Target, an isopropylmalate dehydrogenase-like domain-containing protein from Chloroflexota: MKLNRQRPWTIVVMEGDQTGQELLEEALRVLDPGVTRVPIRFLRFDLSLENRRRTRNGVVIEAAEAMKEAGLGLKAATITPEDPSDVGSPNALLREHIDGMER

Starting nanobody: QVQLQESGGGLVQAGGSLRLSCAVSGITASESVMYWYRQAPGKQRELVAIINNGKYIDYADSAKGRFTISRDNTKNTVYLQMDNLKPEDTAVYYCNAFRRLKHYWGQGTQVTVSS

Here is the predicted structure of the unmutated complex.
């Protein structure tokens, strides 16, 4: 019996705000490799409002780069600030950055 | 071996200008998310500017209207043009690249703005 070198499945985890983050953590417990028996590697990106402001959406772009490589992601809900000069919604920026070059 | 090397820092009077350079080797800057950060003594490091591997450019509020990030792909170099400098801009400025899921840091360049 040959021992396979398993490459872990990489899942990009886009952490979010408040209750959205709580629901995400429950989903991650279900995906835990000890539960699924699948070698899963989580790459976490903090998309909380505070961190999106601190990074001027840099963390959103980094998550999108990771998504291009991994192809699998899980995103918690995030807060969209009302002020248009603020960081906005990460969803549009994610969509644009991941597949904008293809259009 | 990835290296980021900042230059262009120095002492300047308030209201003056400096252009910082970040020479990148070992990775392609145009395929990376590029940042300028700064850290003043006793303070946390803070973002100044970002330019991604596409069209995205943004600035911290403290930098908007005064600083300009740009990239010269033929030189694999990222710049920070800093105009109308203020004493509160005094800090060590760091270049950072995010490429293939890793962050790379330069050693920093000191900018000192006298009143």
């Amino acid at each position: 019996m040959k021992l396979n070198r398993q490459r872990p499945w990489t899942i990009v985890v886009m952490e979010g705000d408040q209750t959205g983050q709580e629901l995400l953590e429950e989903a991650l417990r279900v995906l835990d490799p000890g539960v699924t028996r699948v070698p899963i590697r989580f790459l976490r990106f903090d998309l909380s409002l505070e961190n999106r402001r601190r990074t001027r959406n840099g963390v959103v772009i980094e998550a999108a780069e990771a998504m291009k490589e991994a192809g699998l992601g899980l995103k918690a809900a995030t807060i969209t600030p009302e002020d248009p000069s603020d960081v906005g919604s990460p969803n549009a920026l994610l969509r644009e950055h991941i597949d904008g070059m293809e259009r | 071996q990835v290296q980021l090397q900042e230059s262009g820092g120095g002492l300047v009077q308030a209201g003056g200008s400096l252009r910082l350079s970040c020479a990148v080797s070992g990775i392609t800057a145009s395929e990376s998310v590029m940042y300028w950060y700064r850290q003043a003594p006793g303070k946390q490091r803070e973002l100044v500017a970002i330019i991604n591997n596409g069209k995205y450019i943004d600035y911290a509020d403290s930098a908007k209207g005064r600083f300009t990030i740009s990239r010269d792909n033929t030189k694999n170099t990222v710049y920070l043009q800093m105009d109308n400098l203020k004493p509160e801009d005094t800090a060590v400025y760091y270049c950072n690249a995010f490429r293939r899921l890793k962050h790379y840091w330069g050693q920093g360049t000191q900018v000192t703005v006298s009143s």

The site combines a helical surface, carrying target I61, E62, E65, L93 and H97, with a loop carrying target R56. Binder V33, N52 and Y56 gather around target I61, while binder Y35, N53 and H103 hydrogen-bond to the glutamates and binder D58 pairs with the arginine. Numbering is sequential along each chain, not an antibody scheme, and residues belong to the binder unless marked as the target's.

All structures and changes in binding here are computed, not measured. Each round modifies the running best, initially the starting nanobody, and is compared with it.

In round 1, predicted binding by the D58H/Y59H/L101N variant trails that of the running best by a wide margin. No reliable pose emerges. Originally, D58 in CDR2 forms a salt bridge with target R56, the Y59 backbone hydrogen-bonds to the same residue, and L101 in CDR3 rests against target A66. Losing both a charge pair and a nonpolar contact may be costly, but the changes cannot be separated.

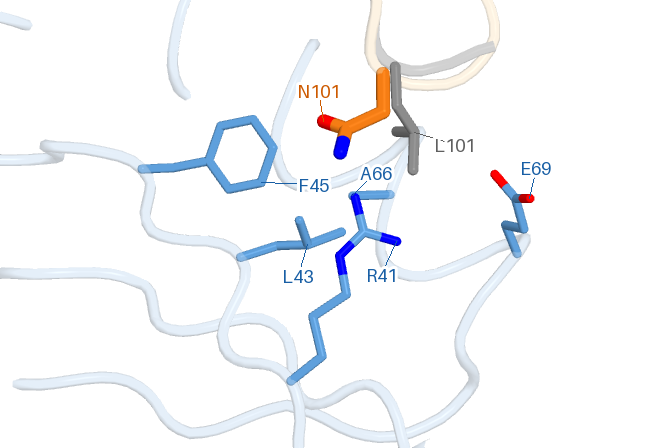
L101N on the earlier pose near target A66 and E69, with the old side chain gray, the new one orange and target residues blue. The close-ups each come from a single predicted structure, whose polar contacts are dashed; a bond that most other predictions lack is treated as absent in the text.

Round 2 models V33N/N53M/F98H, which appears to impair binding severely. The variant has no dependable placement. V33 in CDR1 and F98 in CDR3, which lie against target I61 and E62 respectively, become more polar, while methionine cannot reproduce the hydrogen bond from N53 in CDR2 to target E65. Any of these could contribute.

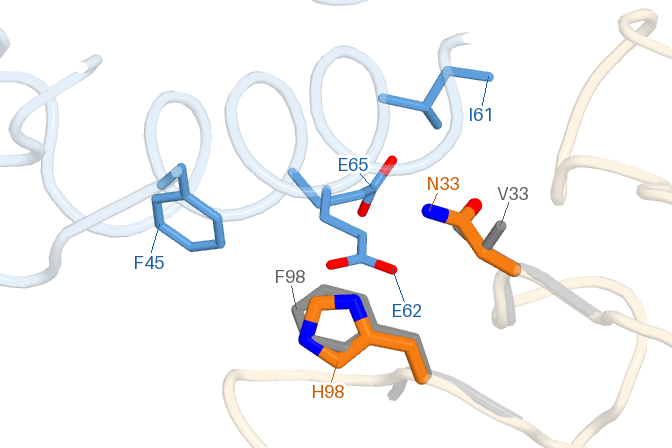
F98H and V33N on the earlier pose, with target F45, I61, E62 and E65.

Round 3 examines K55R, which seems binding-neutral in the prediction. Neither side chain at this CDR2 position makes a lasting contact with the target, and the charge is conserved. Lysine stays.

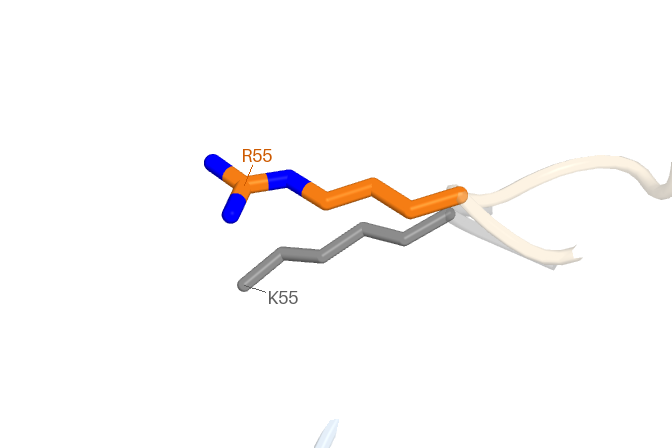
K55R, with no target residue close enough to be drawn.

In round 4, binding by the Y56S/Y59F/F98Y variant is predicted to fall far below that of the running best. F59 keeps the backbone hydrogen bond to target R56, and Y98 still meets target E62. In CDR2, however, Y56 covers target I61 and L93 and hydrogen-bonds to the target R56 backbone, whereas serine does neither. The pose shifts, and N53 loses its bond to target E65. Removal of the ring at 56 is a plausible cause, though it is not isolated.

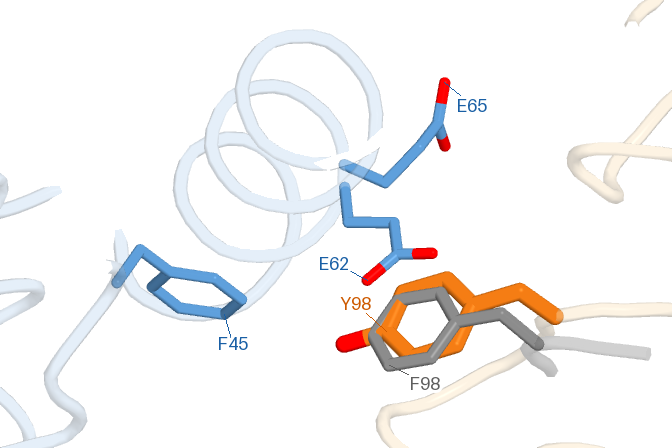
F98Y with target F45, E62 and E65.

Round 5 models R100H, which appears to leave binding unaffected. Arginine at this CDR3 position has no persistent partner, and histidine only grazes target E69, suggesting a peripheral role. The change is not kept.

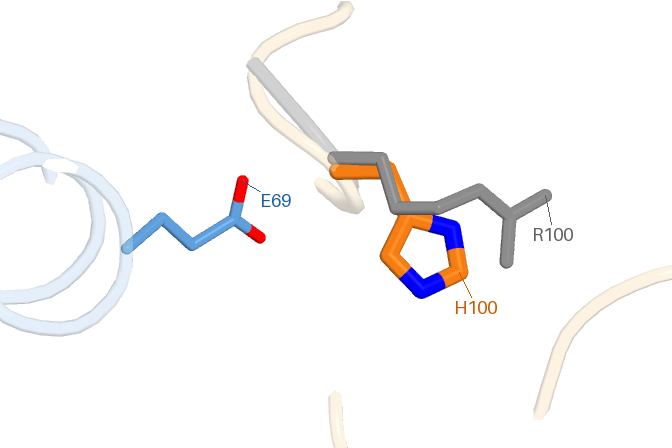
R100H with target E69.

Round 6 examines F98I, which is predicted to hurt binding greatly. No credible complex is obtained. Isoleucine is also hydrophobic, so the broad, flat ring that phenylalanine lays against target E62 probably matters. The earlier histidine and tyrosine variants also fare badly, although each carries other changes.

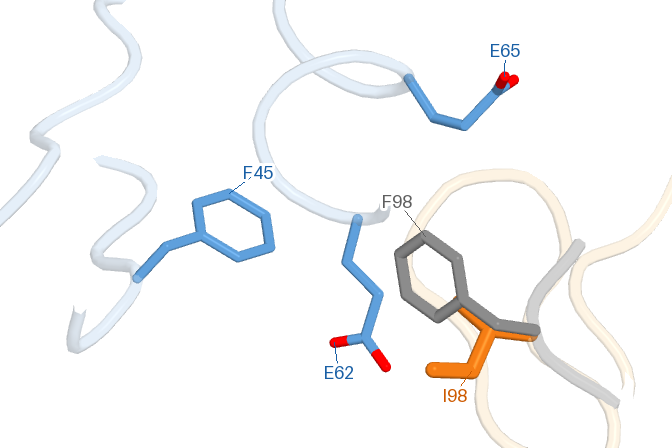
F98I on the earlier pose, with target F45, E62 and E65.

In round 7, predicted binding by the V33I/N53R/G54I variant surpasses that of the running best. I33 retains target I61 and also reaches target E62. R53 replaces a neutral hydrogen bond to target E65 with a salt bridge and bonds to the target H97 backbone, despite lying near the positive target K68. In place of a glycine with no stable contact, I54 in CDR2 packs against target H97 and M101, and Y56 now meets target H97 too. Charge pairing and added burial may both help, and all three changes are carried forward.

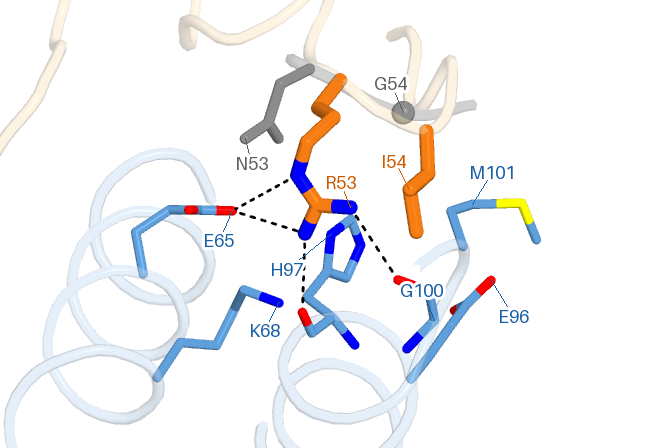
N53R and G54I with target E65, K68, H97 and M101.

Round 8 models Y35L/N52Y/I54H, which appears to weaken binding sharply. The variant cannot be placed with confidence. Leucine lacks the hydroxyl with which Y35 in CDR1 bonds to target E62. Tyrosine adds bulk where N52 in CDR2 meets target I61 and H97, and histidine makes the contact at 54 more polar. Their individual effects are unresolved.

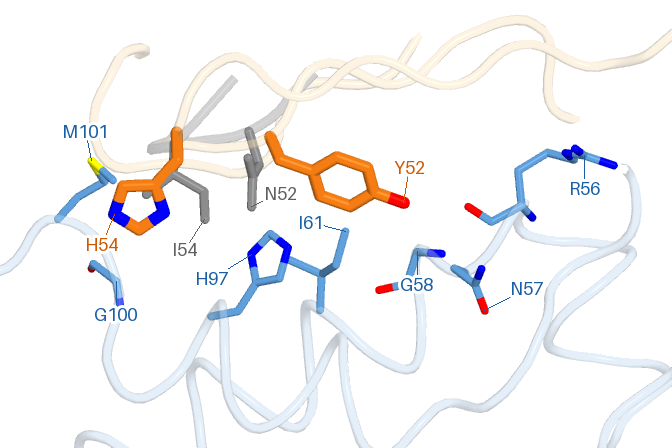
I54H and N52Y on the earlier pose, with target I61, H97 and M101.

Round 9 examines I33L/Y56W/R100D, which seems to hurt predicted binding. L33 keeps the same partners as isoleucine. W56 adds target N57 to its packing but gives up the hydrogen bond to the target R56 backbone. D100 places a negative charge near target E69, and that repulsion may outweigh the added packing, which also involves I50 and R53. None of the changes is kept.

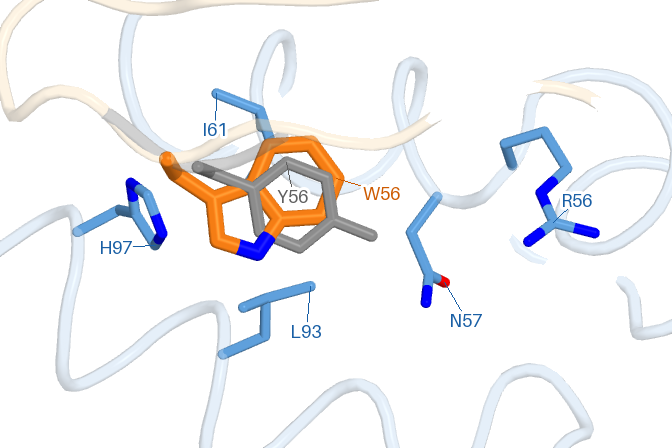
Y56W with target R56, N57, I61, L93 and H97.

In round 10, predicted binding by the I33E variant falls far short of the running best. No trustworthy pose is found. I33 sits against target I61 and E62, so glutamate would put a carboxylate between a hydrophobic side chain and another acid. Burial of charge and repulsion are the likely penalties.

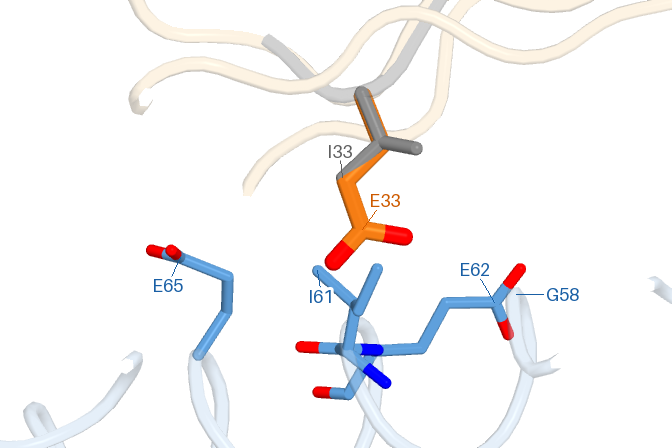
I33E on the earlier pose, with target I61, E62 and E65.

Round 11 models I50Y/N52Y/Y56H, which appears to leave binding about the same. In CDR2, Y50 turns marginal contacts with target R56, G58 and I61 into packing and bonds to the target R56 backbone. Y52 hydrogen-bonds to target E65 instead of target H97, which H56 takes up while losing target L93 and the backbone bond. R53 loses its salt bridge, and I54 leaves target H97. Gains and losses seem to cancel, and the running best stands.

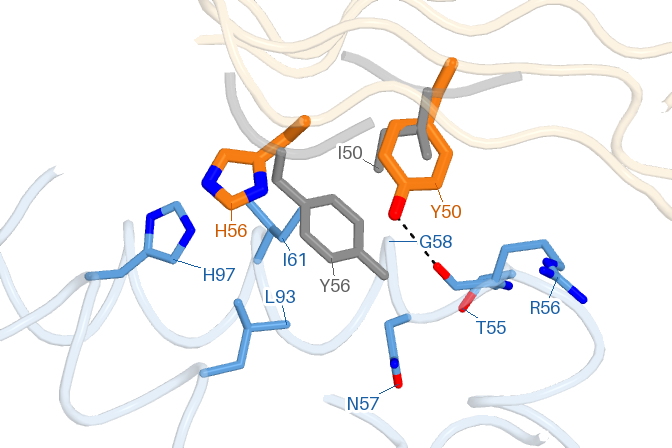
Y56H and I50Y with target R56, G58, I61, L93 and H97.

Round 12 examines N52I/I54W/D58G, which is predicted to hurt binding. I52 still touches target I61 but cannot hydrogen-bond to target H97. W54 loses the isoleucine's packing, G58 no longer holds target R56, and Y56 comes away from target I61. Framework D61 picks up a salt bridge to target R56, apparently too little to compensate.

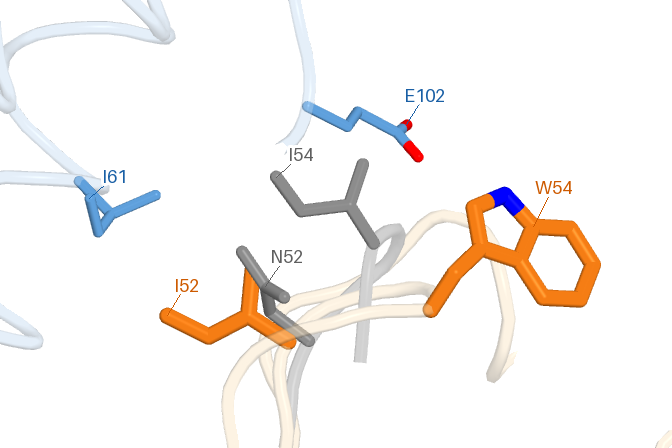
I54W and N52I, with the old binder laid onto the new pose, near target I61 and E102.

In round 13, predicted binding by the N52S variant exceeds that of the running best. Serine preserves the contact with target I61 and the hydrogen bond to target H97, and now packs against that histidine as well. I33 reaches target E65, R53 packs against target K68, and Y56 bonds to target N57. The shorter polar side chain may let its neighbors settle closer. N52S is carried forward.

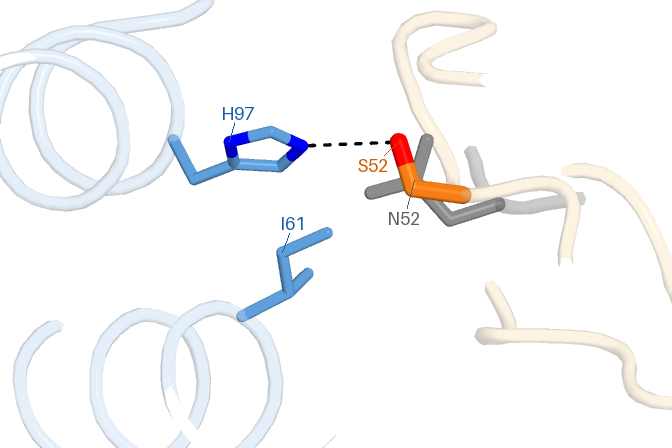
N52S with target I61 and H97.

Round 14 models D58N, which appears to have little effect on binding. Asparagine stays against target R56, exchanging the salt bridge for a hydrogen bond to its backbone. Y59 loses its bond to that arginine and Y35 leaves target G58, but D61 supplies a replacement salt bridge. A charge at 58 therefore seems dispensable here. Aspartate stays.

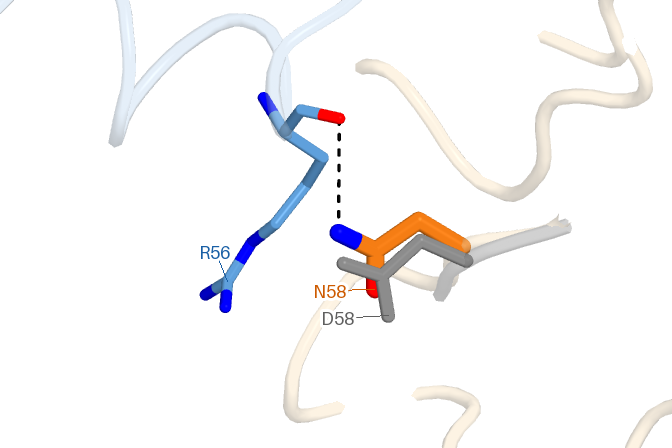
D58N with target R56.

Round 15 examines E31R/Y56W/D58E, which seems to help predicted binding. In CDR1, R31 forms a salt bridge with target E102, where glutamate had no regular partner, and S30 and R53 also engage that target residue. W56 keeps the tyrosine's packing without its hydrogen bonds, and E58 lies against target R56 without a salt bridge. A few packing contacts lapse elsewhere. Since Y56W also occurs in the weaker round 9 variant, the new charge pair is the more appealing explanation, but it is not tested alone. All three changes are carried forward.

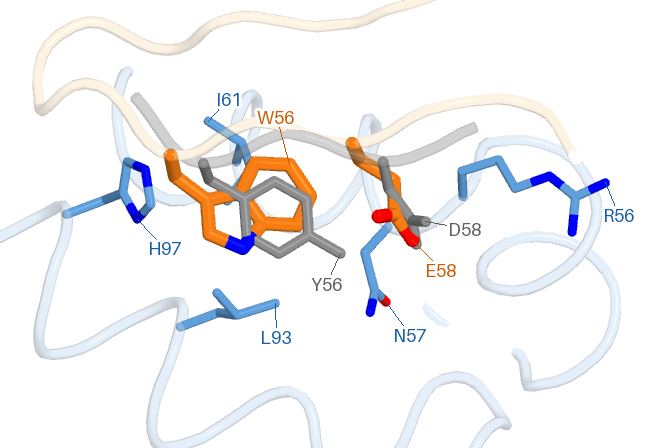
Y56W and D58E with target R56, N57, I61, L93 and H97.

In round 16, predicted binding by the R53K/I54H/W56I variant lags far behind that of the running best. K53 keeps the salt bridge to target E65 but loses the arginine's backbone hydrogen bonds to target H97, G100 and R103. H54 and I56 merely brush target H97, where their predecessors pack broadly, and S30 and R31 release target E102. Retaining the charge at 53 is evidently not enough to offset these combined losses.

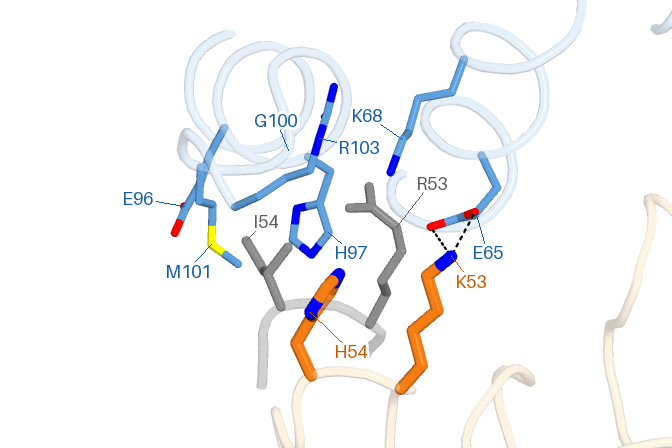
R53K and I54H with target E65, H97, G100 and R103.

Round 17 models I54D/K55D/W56V, which appears to impair binding heavily. No convincing pose results. Aspartate replaces an isoleucine lying against target E96, H97 and G100, inviting repulsion from the glutamate. The charge at 55, which by now touches target R103, is reversed, and valine is probably too small to span the surface that W56 covers. The separate contributions are unknown.

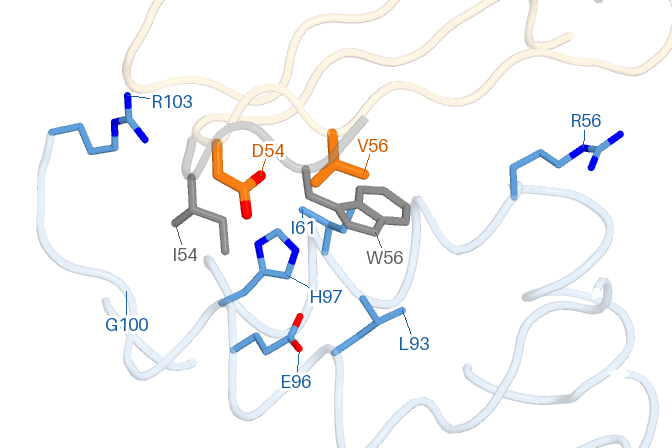
I54D and W56V on the earlier pose, with target I61, L93, E96 and H97.

The overall best is the round 15 design, which carries E31R/V33I/N52S/N53R/G54I/Y56W/D58E. It has a confidently modeled interface and is predicted to bind far better than the start.

Final sequence: QVQLQESGGGLVQAGGSLRLSCAVSGITASRSIMYWYRQAPGKQRELVAIISRIKWIEYADSAKGRFTISRDNTKNTVYLQMDNLKPEDTAVYYCNAFRRLKHYWGQGTQVTVSS

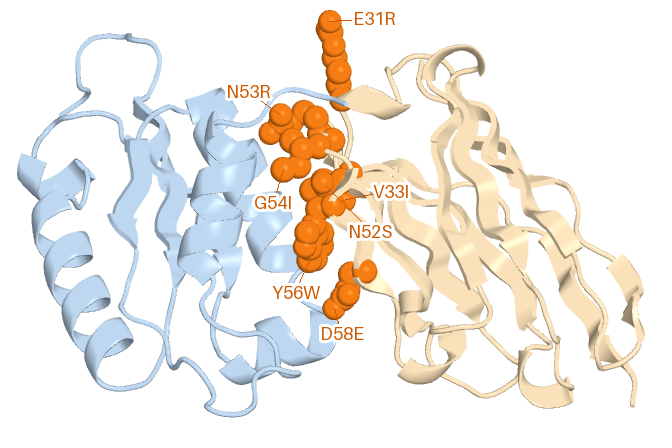
The whole final complex, with the target pale blue, the binder pale orange and side chains that differ from the start as orange spheres.

The predictions favor a binder that covers target I61, L93 and H97 and pairs with the surrounding acids, mainly through CDR2. The preferred core has an aliphatic side chain at 33, a small hydrogen-bonding serine at 52, isoleucine at 54 and an aromatic ring at 56. Around target E62, the predictions favor keeping F98, with Y35 and H103 as hydrogen-bond partners. Arginine at 53 suits target E65 and the nearby backbone, and arginine at 31 suits target E102. Position 58 appears to accept aspartate, asparagine or glutamate against target R56, and the single changes K55R and R100H make little difference.

The clearest things to avoid, each tested alone, are glutamate at 33 and isoleucine at 98. Evidence from combined changes also argues against acids at 54 or 100, which face target glutamates, and against small or nonaromatic side chains at 56.